Engineer: The target is a cation diffusion facilitator family transporter from Rhodospirillales: MRSLGVLMDRELPDSERKRVREVVLSHPEARGLHDLRTRSTGTGEHIEFHLELDPDLTLARAHDITDDIEQHLRAAFPTAEFTIHQEPAGLEDERLDHRLRR

The starting binder is a nanobody, numbered sequentially along its chain: QVQLVESGGGLVQAGDSLRLSCAASGRTLSNPRMGWFRQALGKEREFVAVILRFDDVTYYTDSVKGRFTISRDNAKNTVYLQMNSLKPEDTAVYYCARADNDEPVRPAREEDFDYWGQGTQVTVSS

Here is the predicted structure of the unmutated complex.
């Protein structure tokens, strides 16, 4: 009989999702995070998101920042697998209508 | 109100160690996100280190990695910066800072912190 403990499509609790965001967004070079997707598995978690970085970074520097973030995420979520998509920052503010703040 | 008071600064020689302390008083959340910043004469204030709320995950600016360690003592409501192998380039006023949010809204270095100490001078002579 297959184990019923594998819940491949369930999101992590809000507290854990906030924990992911805190680790990512506290990095001094992180510019933002969006499309956070999380799910628990029978043995751990899968965590996927888009990491917004300064568009003027070299590829090597962007890689180093992403590795540093992933390393700290692994300390916080030792059984998780990560998929991190690098993305240039700067377009998200234009999608928010700041004129509603007048 | 929250007050942050730094101590432990002073004049030291290159290669020496120094430990800064930041004592928090007033009404505080348990284990808030805390950081250290520094400002050398004639320069912009820069990020040095941060310690996060839940897992004591830490980040450092590149120039201090491997030499500086941020830590906290929850019972004393105090955050520390252990500074080893000090260099003249580490000369600055060091500021302790506290953020009250659960997570940064924007990853702005100074803008993410709500409370600041008055600073403590660290001078490293050659």
């Amino acid at each position: 009989m297959r184990s019923l403990g594998v819940l491949m499509d369930r999101e992590l609790p809000d507290s854990e999702r906030k924990r992911v965001r805190e680790v990512v967004l506290s990095h001094p070079e992180a510019r933002g995070l969006h499309d956070l997707r999380t799910r628990s598995t029978g043995t751990g978690e899968h965590i996927e998101f888009h990491l917004e970085l300064d568009p003027d970074l070299t590829l090597a520097r962007a890689h180093d920042i992403t590795d540093d973030i992933e390393q700290h995420l692994r300390a916080a979520f030792p059984t998780a697998e990560f998929t991190i998509h690098q993305e240039p920052a700067g377009l998200e503010d234009e999608r928010l209508d700041h004129r509603l703040r007048r | 109100q929250v007050q942050l008071v730094e101590s432990g600064g002073g004049l030291v020689q290159a290669g020496d160690s120094l430990r800064l302390s930041c004592a928090a008083s007033g009404r505080t959340l348990s284990n808030p996100r805390m950081g250290w910043f520094r400002q050398a004469l004639g320069k912009e204030r820069e990020f040095v280190a941060v310690i996060l709320r839940f897992d004591d995950v830490t980040y450092y600016t590149d120039s201090v990695k491997g030499r500086f360690t941020i830590s906290r003592d929850n019972a004393k409501n105090t955050v520390y910066l252990q500074m080893n192998s000090l260099k003249p380039e580490d000369t600055a006023v060091y500021y302790c800072a506290r953020a009250d949010n659960d997570e940064p809204v924007r990853p702005a270095r100074e803008e993410d912190f709500d409370y600041w100490g008055q600073g403590t001078q660290v001078t490293v002579s050659s």

Analyst: Each effect described here rests on a computed assessment of a predicted interface, so neither structures nor outcomes are measured.

Engineer: How would V50I and P104N change the interaction with the target?

Analyst: They are predicted to strengthen it, making this the running best. In the binder's CDR2, Ile50 only grazes target Ser26, as valine does. In CDR3, Asn104 keeps proline's contact with target Leu25 but loses the one with Glu22. These contacts don't explain the gain.

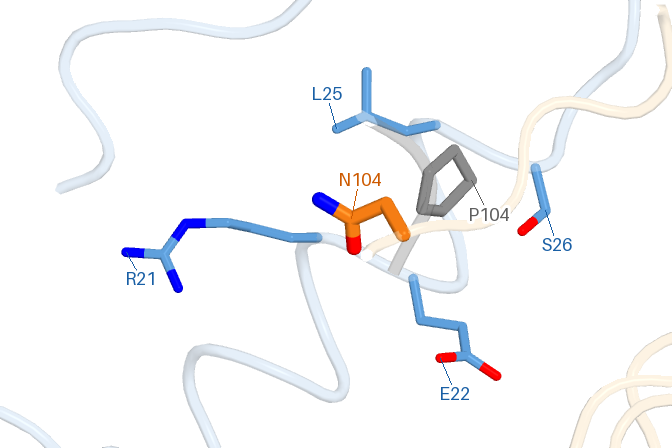
P104N beside target Arg21, Glu22, Leu25 and Ser26, with the old side chain gray, the new one orange and target residues blue. The close-ups each come from a single predicted structure, whose polar contacts are dashed; the description keeps to bonds found in a majority of the models.

Engineer: Does combining R53K, F54D, D55W and V105H leave binding unchanged?

Analyst: No, predicted binding drops sharply. In the running best, binder Arg53 and Asp55 form salt bridges with target Glu22 and Arg19, binder Phe54 rests on that Arg19, and binder Val105 makes a backbone hydrogen bond to target Ser26. The variant cannot be placed reliably, so its contacts are unknown.

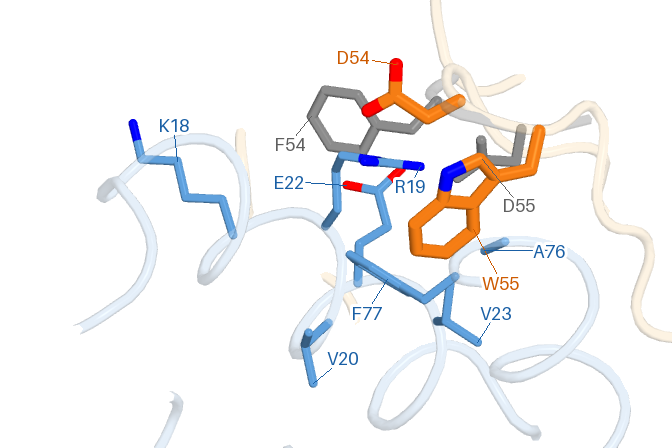
D55W and F54D overlaid on the earlier pose, near target Lys18, Arg19, Glu22 and Ala76.

Engineer: Where does the variant with V57I and F113Y stand relative to the running best?

Analyst: About level in the predictions, so it isn't kept. Binder Val57 touches target His72, and the longer isoleucine also reaches target Val23 and Ala76. Binder position 113 has no lasting contact with either ring. Extra hydrophobic contact brings no clear gain here.

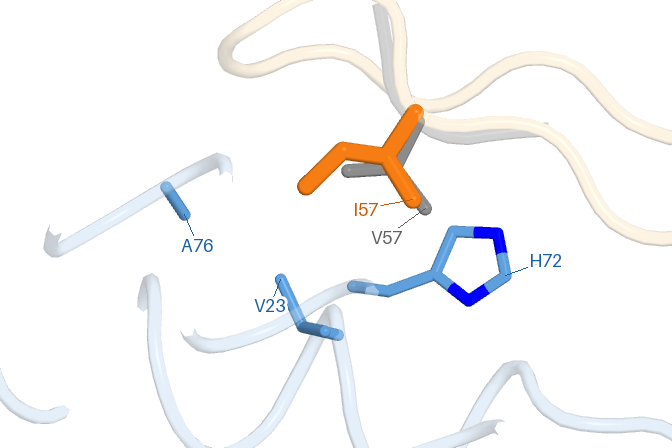
V57I with target Val23, His72 and Ala76.

Engineer: Rate R33M, L52P and V105S as edits to the binder.

Analyst: Very harmful to predicted binding. No reliable pose emerges to show what replaces binder Arg33's salt bridge to target Glu22, Leu52's packing against target Glu22, Val23 and Ser26, or Val105's backbone bond to target Ser26. Losing a charge or constraining CDR2 with proline could each contribute.

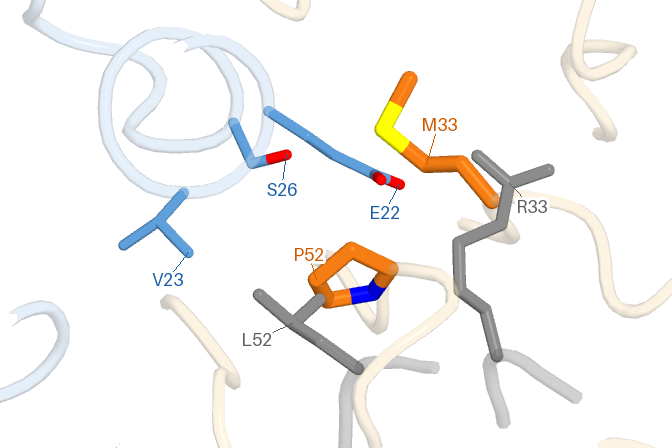
L52P and R33M with target Glu22, Val23 and Ser26.

Engineer: How would V57I, N104P, P107A and F113Y change the interaction?

Analyst: They are expected to strengthen it, and all are carried forward. Restored binder Pro104 lies against target Arg21, Glu22 and Leu25, where asparagine meets only Leu25. Binder Ala107 keeps proline's contact with target Pro28 and trades packing on target Ser26 for a hydrogen bond between backbones, plausibly because alanine has the amide hydrogen that proline lacks.

Binder Ile57 adds target Val23, binder Phe54 adds target Lys18, and Tyr113 has no steady partner. Since V57I with F113Y is neutral, the gain probably involves the edits at 104 and 107.

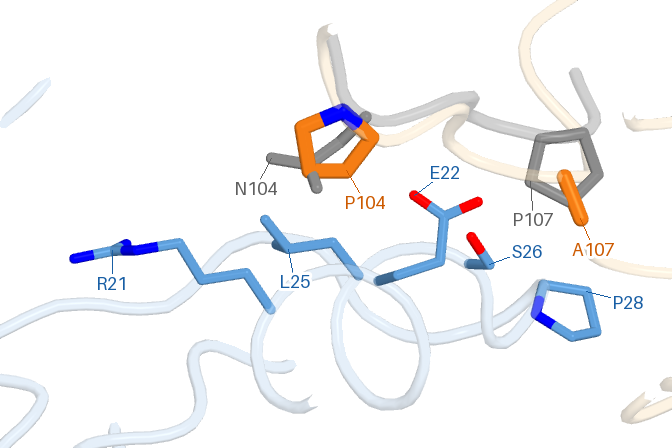
P107A and N104P with target Arg21, Glu22, Leu25, Ser26 and Pro28.

Engineer: Do R33E, F54S, D102S and R106N leave binding unchanged?

Analyst: No, modelled binding falls steeply. Binder Glu33 puts a negative charge beside target Glu22, turning a salt bridge into a likely repulsion. Binder Ser54 hydrogen-bonds to that glutamate but gives up the ring's packing, and Ser102 has a backbone bond to target Lys18 in place of a salt bridge. Binder Asn106 leaves target Arg31 to bond with the backbone of target Leu25, His27 and Ala30. The new bonds apparently don't compensate.

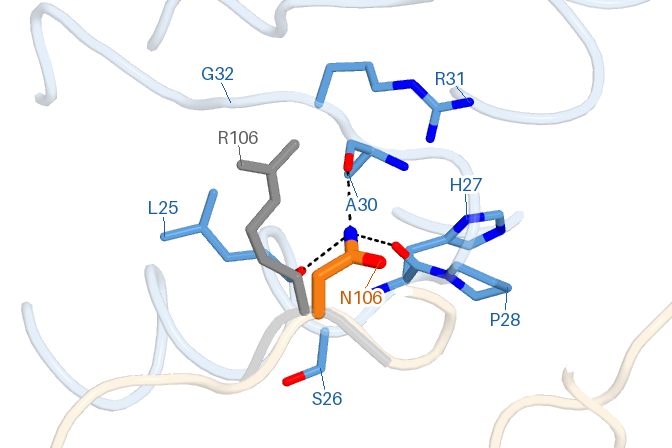
R106N with target Leu25, His27, Ala30 and Arg31.

Engineer: Where do D55N and Y59L put the design against the running best?

Analyst: Far behind in predicted binding. Neutral binder Asn55 loses the salt bridge to target Arg19. Binder Leu59 still meets target Ser26 and His72, but lacks tyrosine's contact with target His27 and Pro28 and its hydrogen bond to the Val23 backbone. Neighbouring binder Thr58 also loses its backbone bond to target His72.

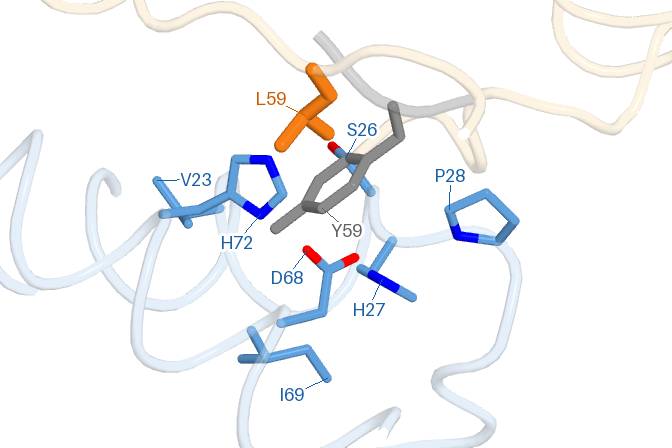
Y59L with target Val23, Ser26, His27, Pro28 and His72.

Engineer: Rate V105K, E110Q and D112Y for their effect on binding.

Analyst: Most likely neutral, by the prediction, and they aren't kept. Binder Lys105 loses the backbone bond to target Ser26 and just brushes target Leu25. Binder position 110 stays out of steady contact, while Tyr112 comes to graze target Ser26. Elsewhere, CDR2 gains some packing and loses some. That backbone bond seems dispensable.

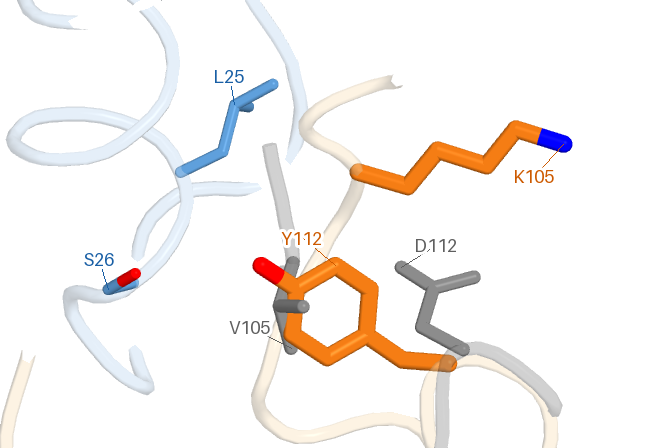
V105K and D112Y near target Leu25 and Ser26, with the old binder overlaid on the new pose.

Engineer: What would R33P, R106I and A108P do to the interaction?

Analyst: They are predicted to weaken it greatly. Binder Pro33 cannot form arginine's salt bridge to target Glu22, and Ile106 gives up both packing and a hydrogen bond at target Arg31. Binder Asp102 also loses its bridge to target Lys18. Binder Pro108 sits more fully on target Pro28 than alanine does, apparently too little to offset the rest.

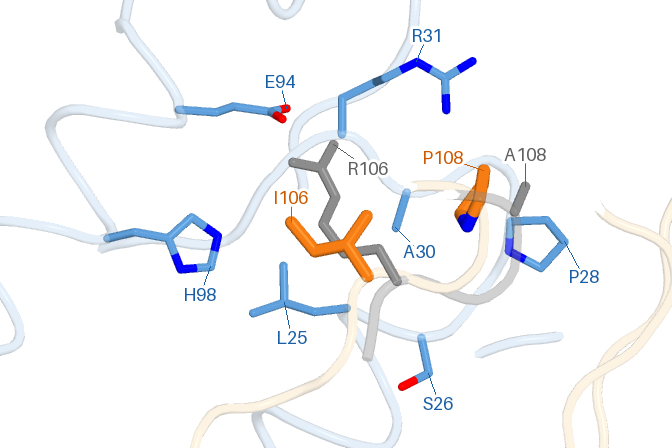
R106I and A108P with target Leu25, Pro28 and Arg31.

Engineer: Is binding unchanged with F54A, D55L and V105L?

Analyst: No, computed binding goes far down. Binder Ala54 loses the ring's contacts with target Lys18, Arg19 and Glu22. Binder Leu55 stays on target Ala76 without the bridge to Arg19, and Leu105 retains backbone bonding to target Ser26. Removing the ring is a plausible cause, though this step doesn't isolate it.

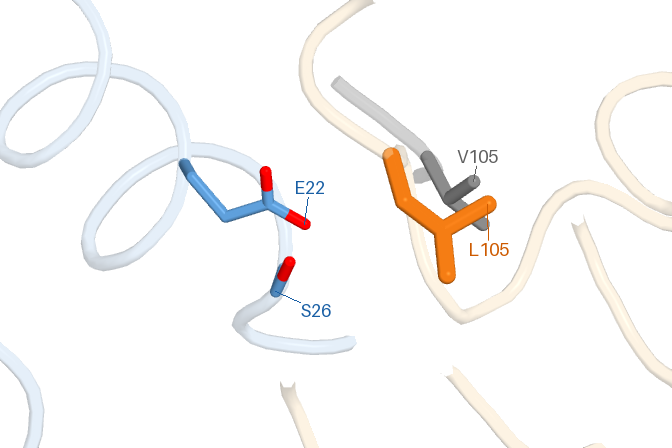
V105L with target Glu22 and Ser26.

Engineer: Where does a variant with F54Y, Y59M, P104G and R106Q stand?

Analyst: Far behind the running best, as modelled. Binder Tyr54 keeps only target Glu22 from phenylalanine's partners. Binder Met59 covers tyrosine's patch but has no hydroxyl to bond with the target Val23 backbone. Binder Gly104 loses proline's packing along the target helix and may loosen CDR3, while Gln106 preserves the bond to the target Arg31 backbone. Binder Arg53 also loses its bridge to target Glu22.

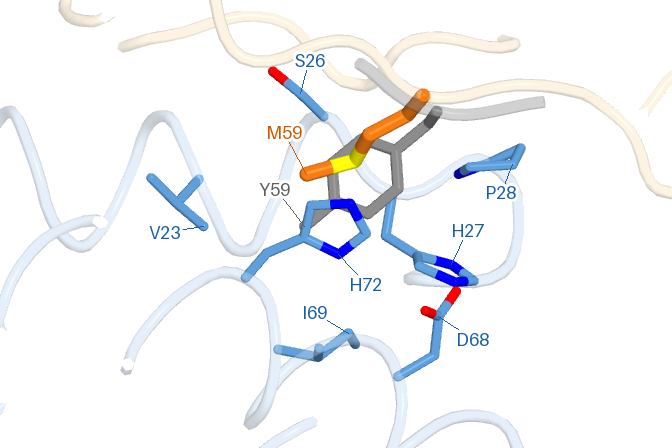
Y59M with target Val23, Ser26, His27, Pro28 and His72.

Engineer: Rate the combination of D55E, T58H, D102Q and R106W.

Analyst: Strongly harmful, the prediction suggests. Binder Glu55 keeps the bridge to target Arg19, and His58 keeps the backbone bond to target His72. But binder Gln102 loses the bridge to target Lys18, and Trp106 lies on target Arg31 without the hydrogen bond. Binder Arg53 also leaves target Glu22, so lost polar contacts may contribute.

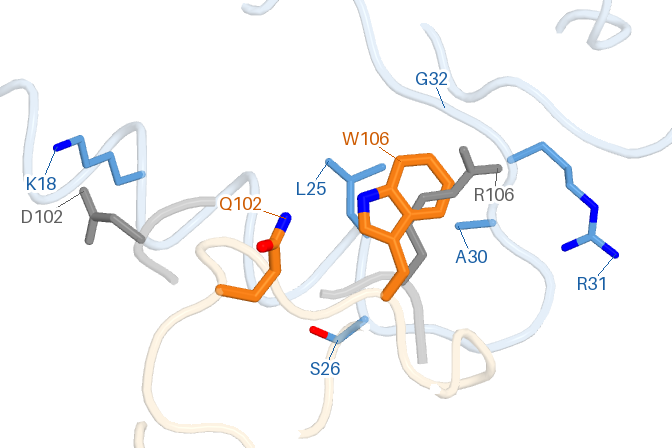
R106W and D102Q with target Lys18, Leu25 and Arg31.

Engineer: How would Y59Q and R106L change the interaction?

Analyst: They are expected to weaken it severely. Binder Tyr59 and Arg106 hydrogen-bond to the target backbone at Val23 and Arg31. Glutamine lacks the broad ring, and leucine's side chain cannot donate a hydrogen bond. With no trustworthy pose for the variant, that explanation remains an inference.

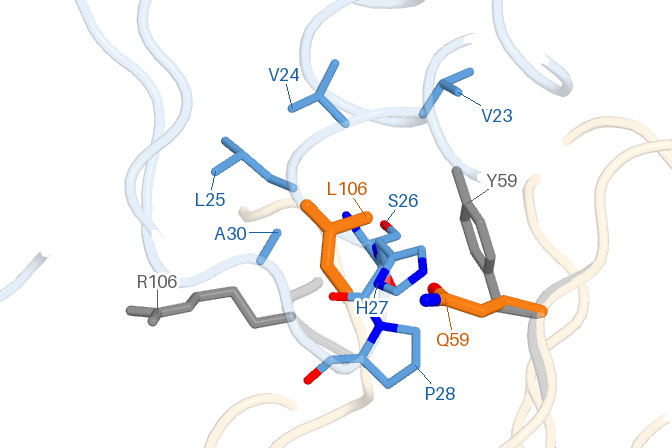
Y59Q and R106L overlaid on the earlier pose, near target Val23, Ser26, Pro28 and Ala30.

Engineer: Do V105K and D112Y, without E110Q, leave binding unchanged?

Analyst: Yes, predicted binding is about the same, and the running best stays. Binder Lys105 again trades the backbone bond to target Ser26 for a faint touch on Leu25. Binder Tyr112 skims target Glu22 and Ser26, where aspartate has no steady contact. Binder Arg53 loses its bridge to target Glu22 at no evident net cost.

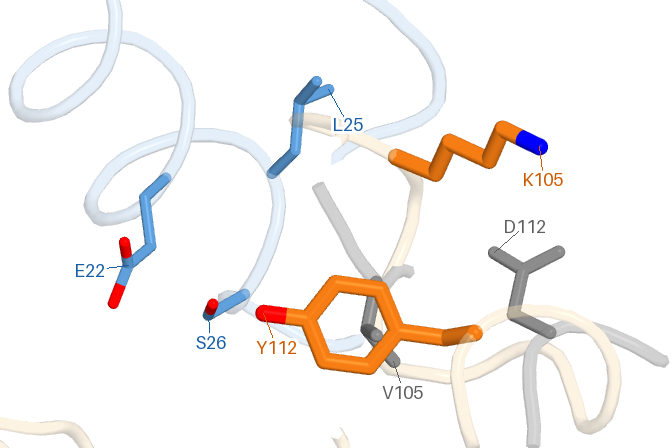
V105K and D112Y with target Glu22, Leu25 and Ser26.

Engineer: Where do L29S, D55L and D112Y leave the design relative to the running best?

Analyst: Ahead in predicted binding, so it becomes the running best. Binder Leu55 keeps contact with target Ala76 and drops the bridge to Arg19, while binder Arg33 and Arg53 lose theirs to target Glu22. Meanwhile, binder Phe54 gains target Val23 and Ala76, and Ile50 settles against target Ser26.

Binder positions 29 and 112 have no steady contact before or after. Better hydrophobic packing may outweigh the lost charge pairs, which would fit D55L faring badly alongside F54A, but no edit earns the credit alone.

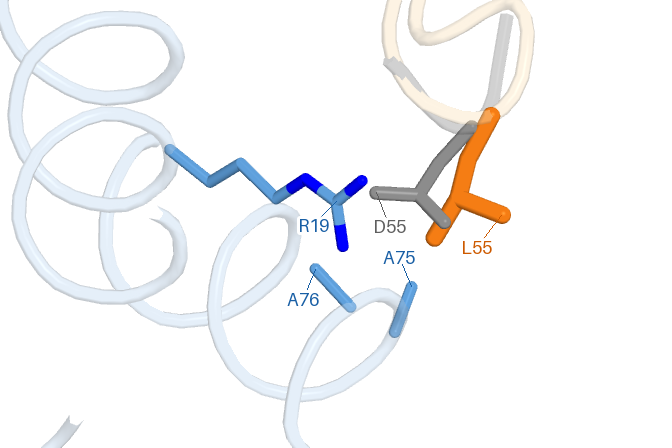
D55L with target Arg19, Ala75 and Ala76.

Engineer: Rate F54S, E103Y and A107T.

Analyst: Most likely very harmful, as computed. Binder Phe54 nestles against target Arg19, Val23, Ala76 and Phe77, whereas small, polar serine hardly reaches Arg19. Binder Tyr103 loses glutamate's faint touch on target Lys18, and Thr107 swaps packing for a hydrogen bond at target Ser26. Uncovering the hydrophobic patch seems the likeliest cost.

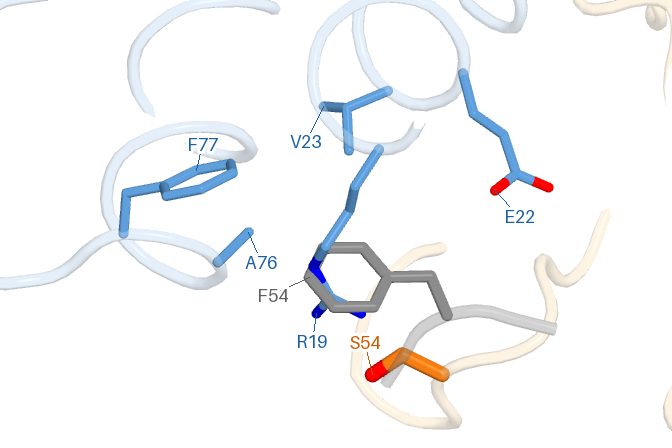
F54S with target Arg19, Val23, Ala76 and Phe77.

Engineer: How would L52P, Y59M and A107G affect the interaction?

Analyst: They would weaken it greatly, according to the prediction. Binder Pro52 keeps leucine's partners, target Glu22 and Ser26, but nearby binder Phe54 loses much of its packing. Binder Met59 loses target Pro28 and the bond to the Val23 backbone. Binder Gly107 trades packing on target Ser26 for a backbone bond with Leu25. Binder Arg33 regains its bridge to target Glu22 without rescuing the design.

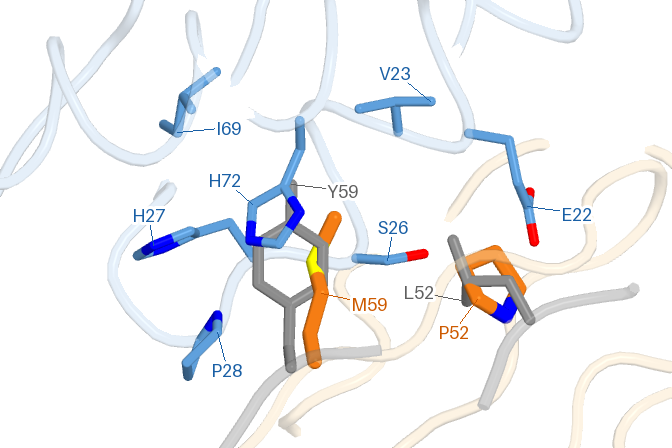
Y59M and L52P with target Glu22, Val23, Ser26, Pro28 and His72.

Engineer: Do A107D and R109W leave binding unchanged?

Analyst: No, expected binding goes down a long way. Binder Ala107 fits against target Ser26, while Arg109 has no steady partner. A charged aspartate may suit that close fit poorly, but the variant's placement is too uncertain to tell.

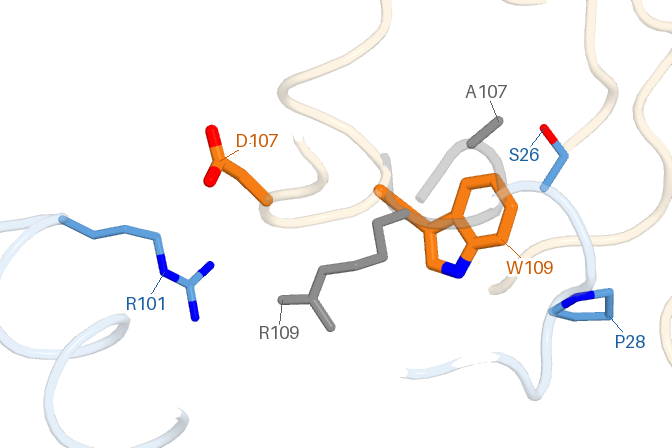
A107D and R109W overlaid on the earlier pose, near target Ser26, Pro28 and Arg101.

Engineer: Where does the variant with L55F, I57L and A107G stand?

Analyst: Behind the running best in the predictions. Binder Phe55 meets target Ala76 just as leucine does, Leu57 shifts from target His72 to Val23, and Gly107 scarcely reaches target Ser26. Binder Asp102 loses its bridge to target Lys18, and Pro104 loses target Lys18 and Arg21. CDR3 may be less well seated, although binder Arg33 again pairs with target Glu22.

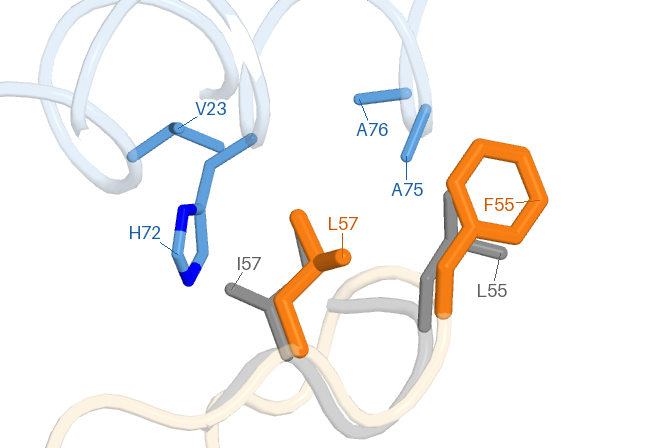
I57L and L55F with target Val23, His72, Ala75 and Ala76.

Engineer: Which design is best overall?

Analyst: The one carrying L29S, V50I, D55L, V57I, P107A, D112Y and F113Y, with Pro104 restored. Its interface is confidently modelled, and its predicted binding is far better than the starting design's: QVQLVESGGGLVQAGDSLRLSCAASGRTSSNPRMGWFRQALGKEREFVAIILRFLDITYYTDSVKGRFTISRDNAKNTVYLQMNSLKPEDTAVYYCARADNDEPVRAAREEYYDYWGQGTQVTVSS

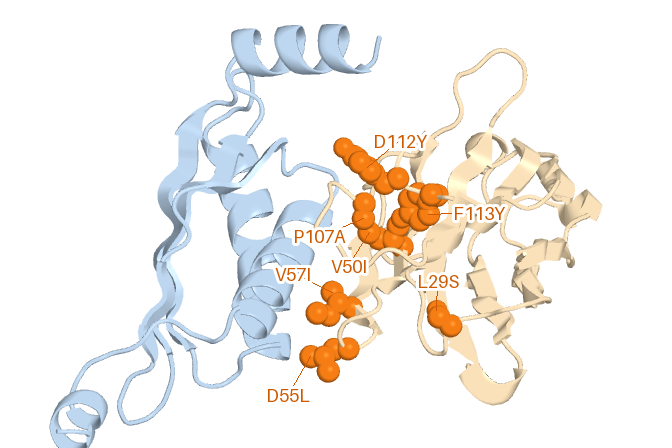
The whole final complex, with the target pale blue, the binder pale orange and side chains that differ from the start as orange spheres.

Engineer: What does this target want from a binder?

Analyst: The predictions favor a largely hydrophobic CDR2. Binder Phe54 covers the patch around target Val23, Ala76 and Phe77, with aliphatic side chains nearby at binder positions 50, 52, 55 and 57. Binder Tyr59 supplies both a ring for packing and a hydroxyl for the target backbone. From the framework, Phe47 meets target Pro28, and Asp62 and Lys65 pair with target Arg61 and Asp68, though no step tests them.

In CDR3, they favor Asp102 facing target Lys18, Pro104 against the helix, a small alanine at 107, and Arg106 bonding to the target backbone despite the like charge of target Arg31. Binder positions 105 and 112 tolerate some change, and the salt bridges to target Arg19 and Glu22 appear expendable when packing improves.

They disfavor replacing binder Arg33, Phe54, Tyr59, Asp102 or Arg106, putting proline at 52, or putting glycine, threonine or aspartate at 107. Each of those edits comes with others, so these are recurring patterns whose individual costs remain uncertain.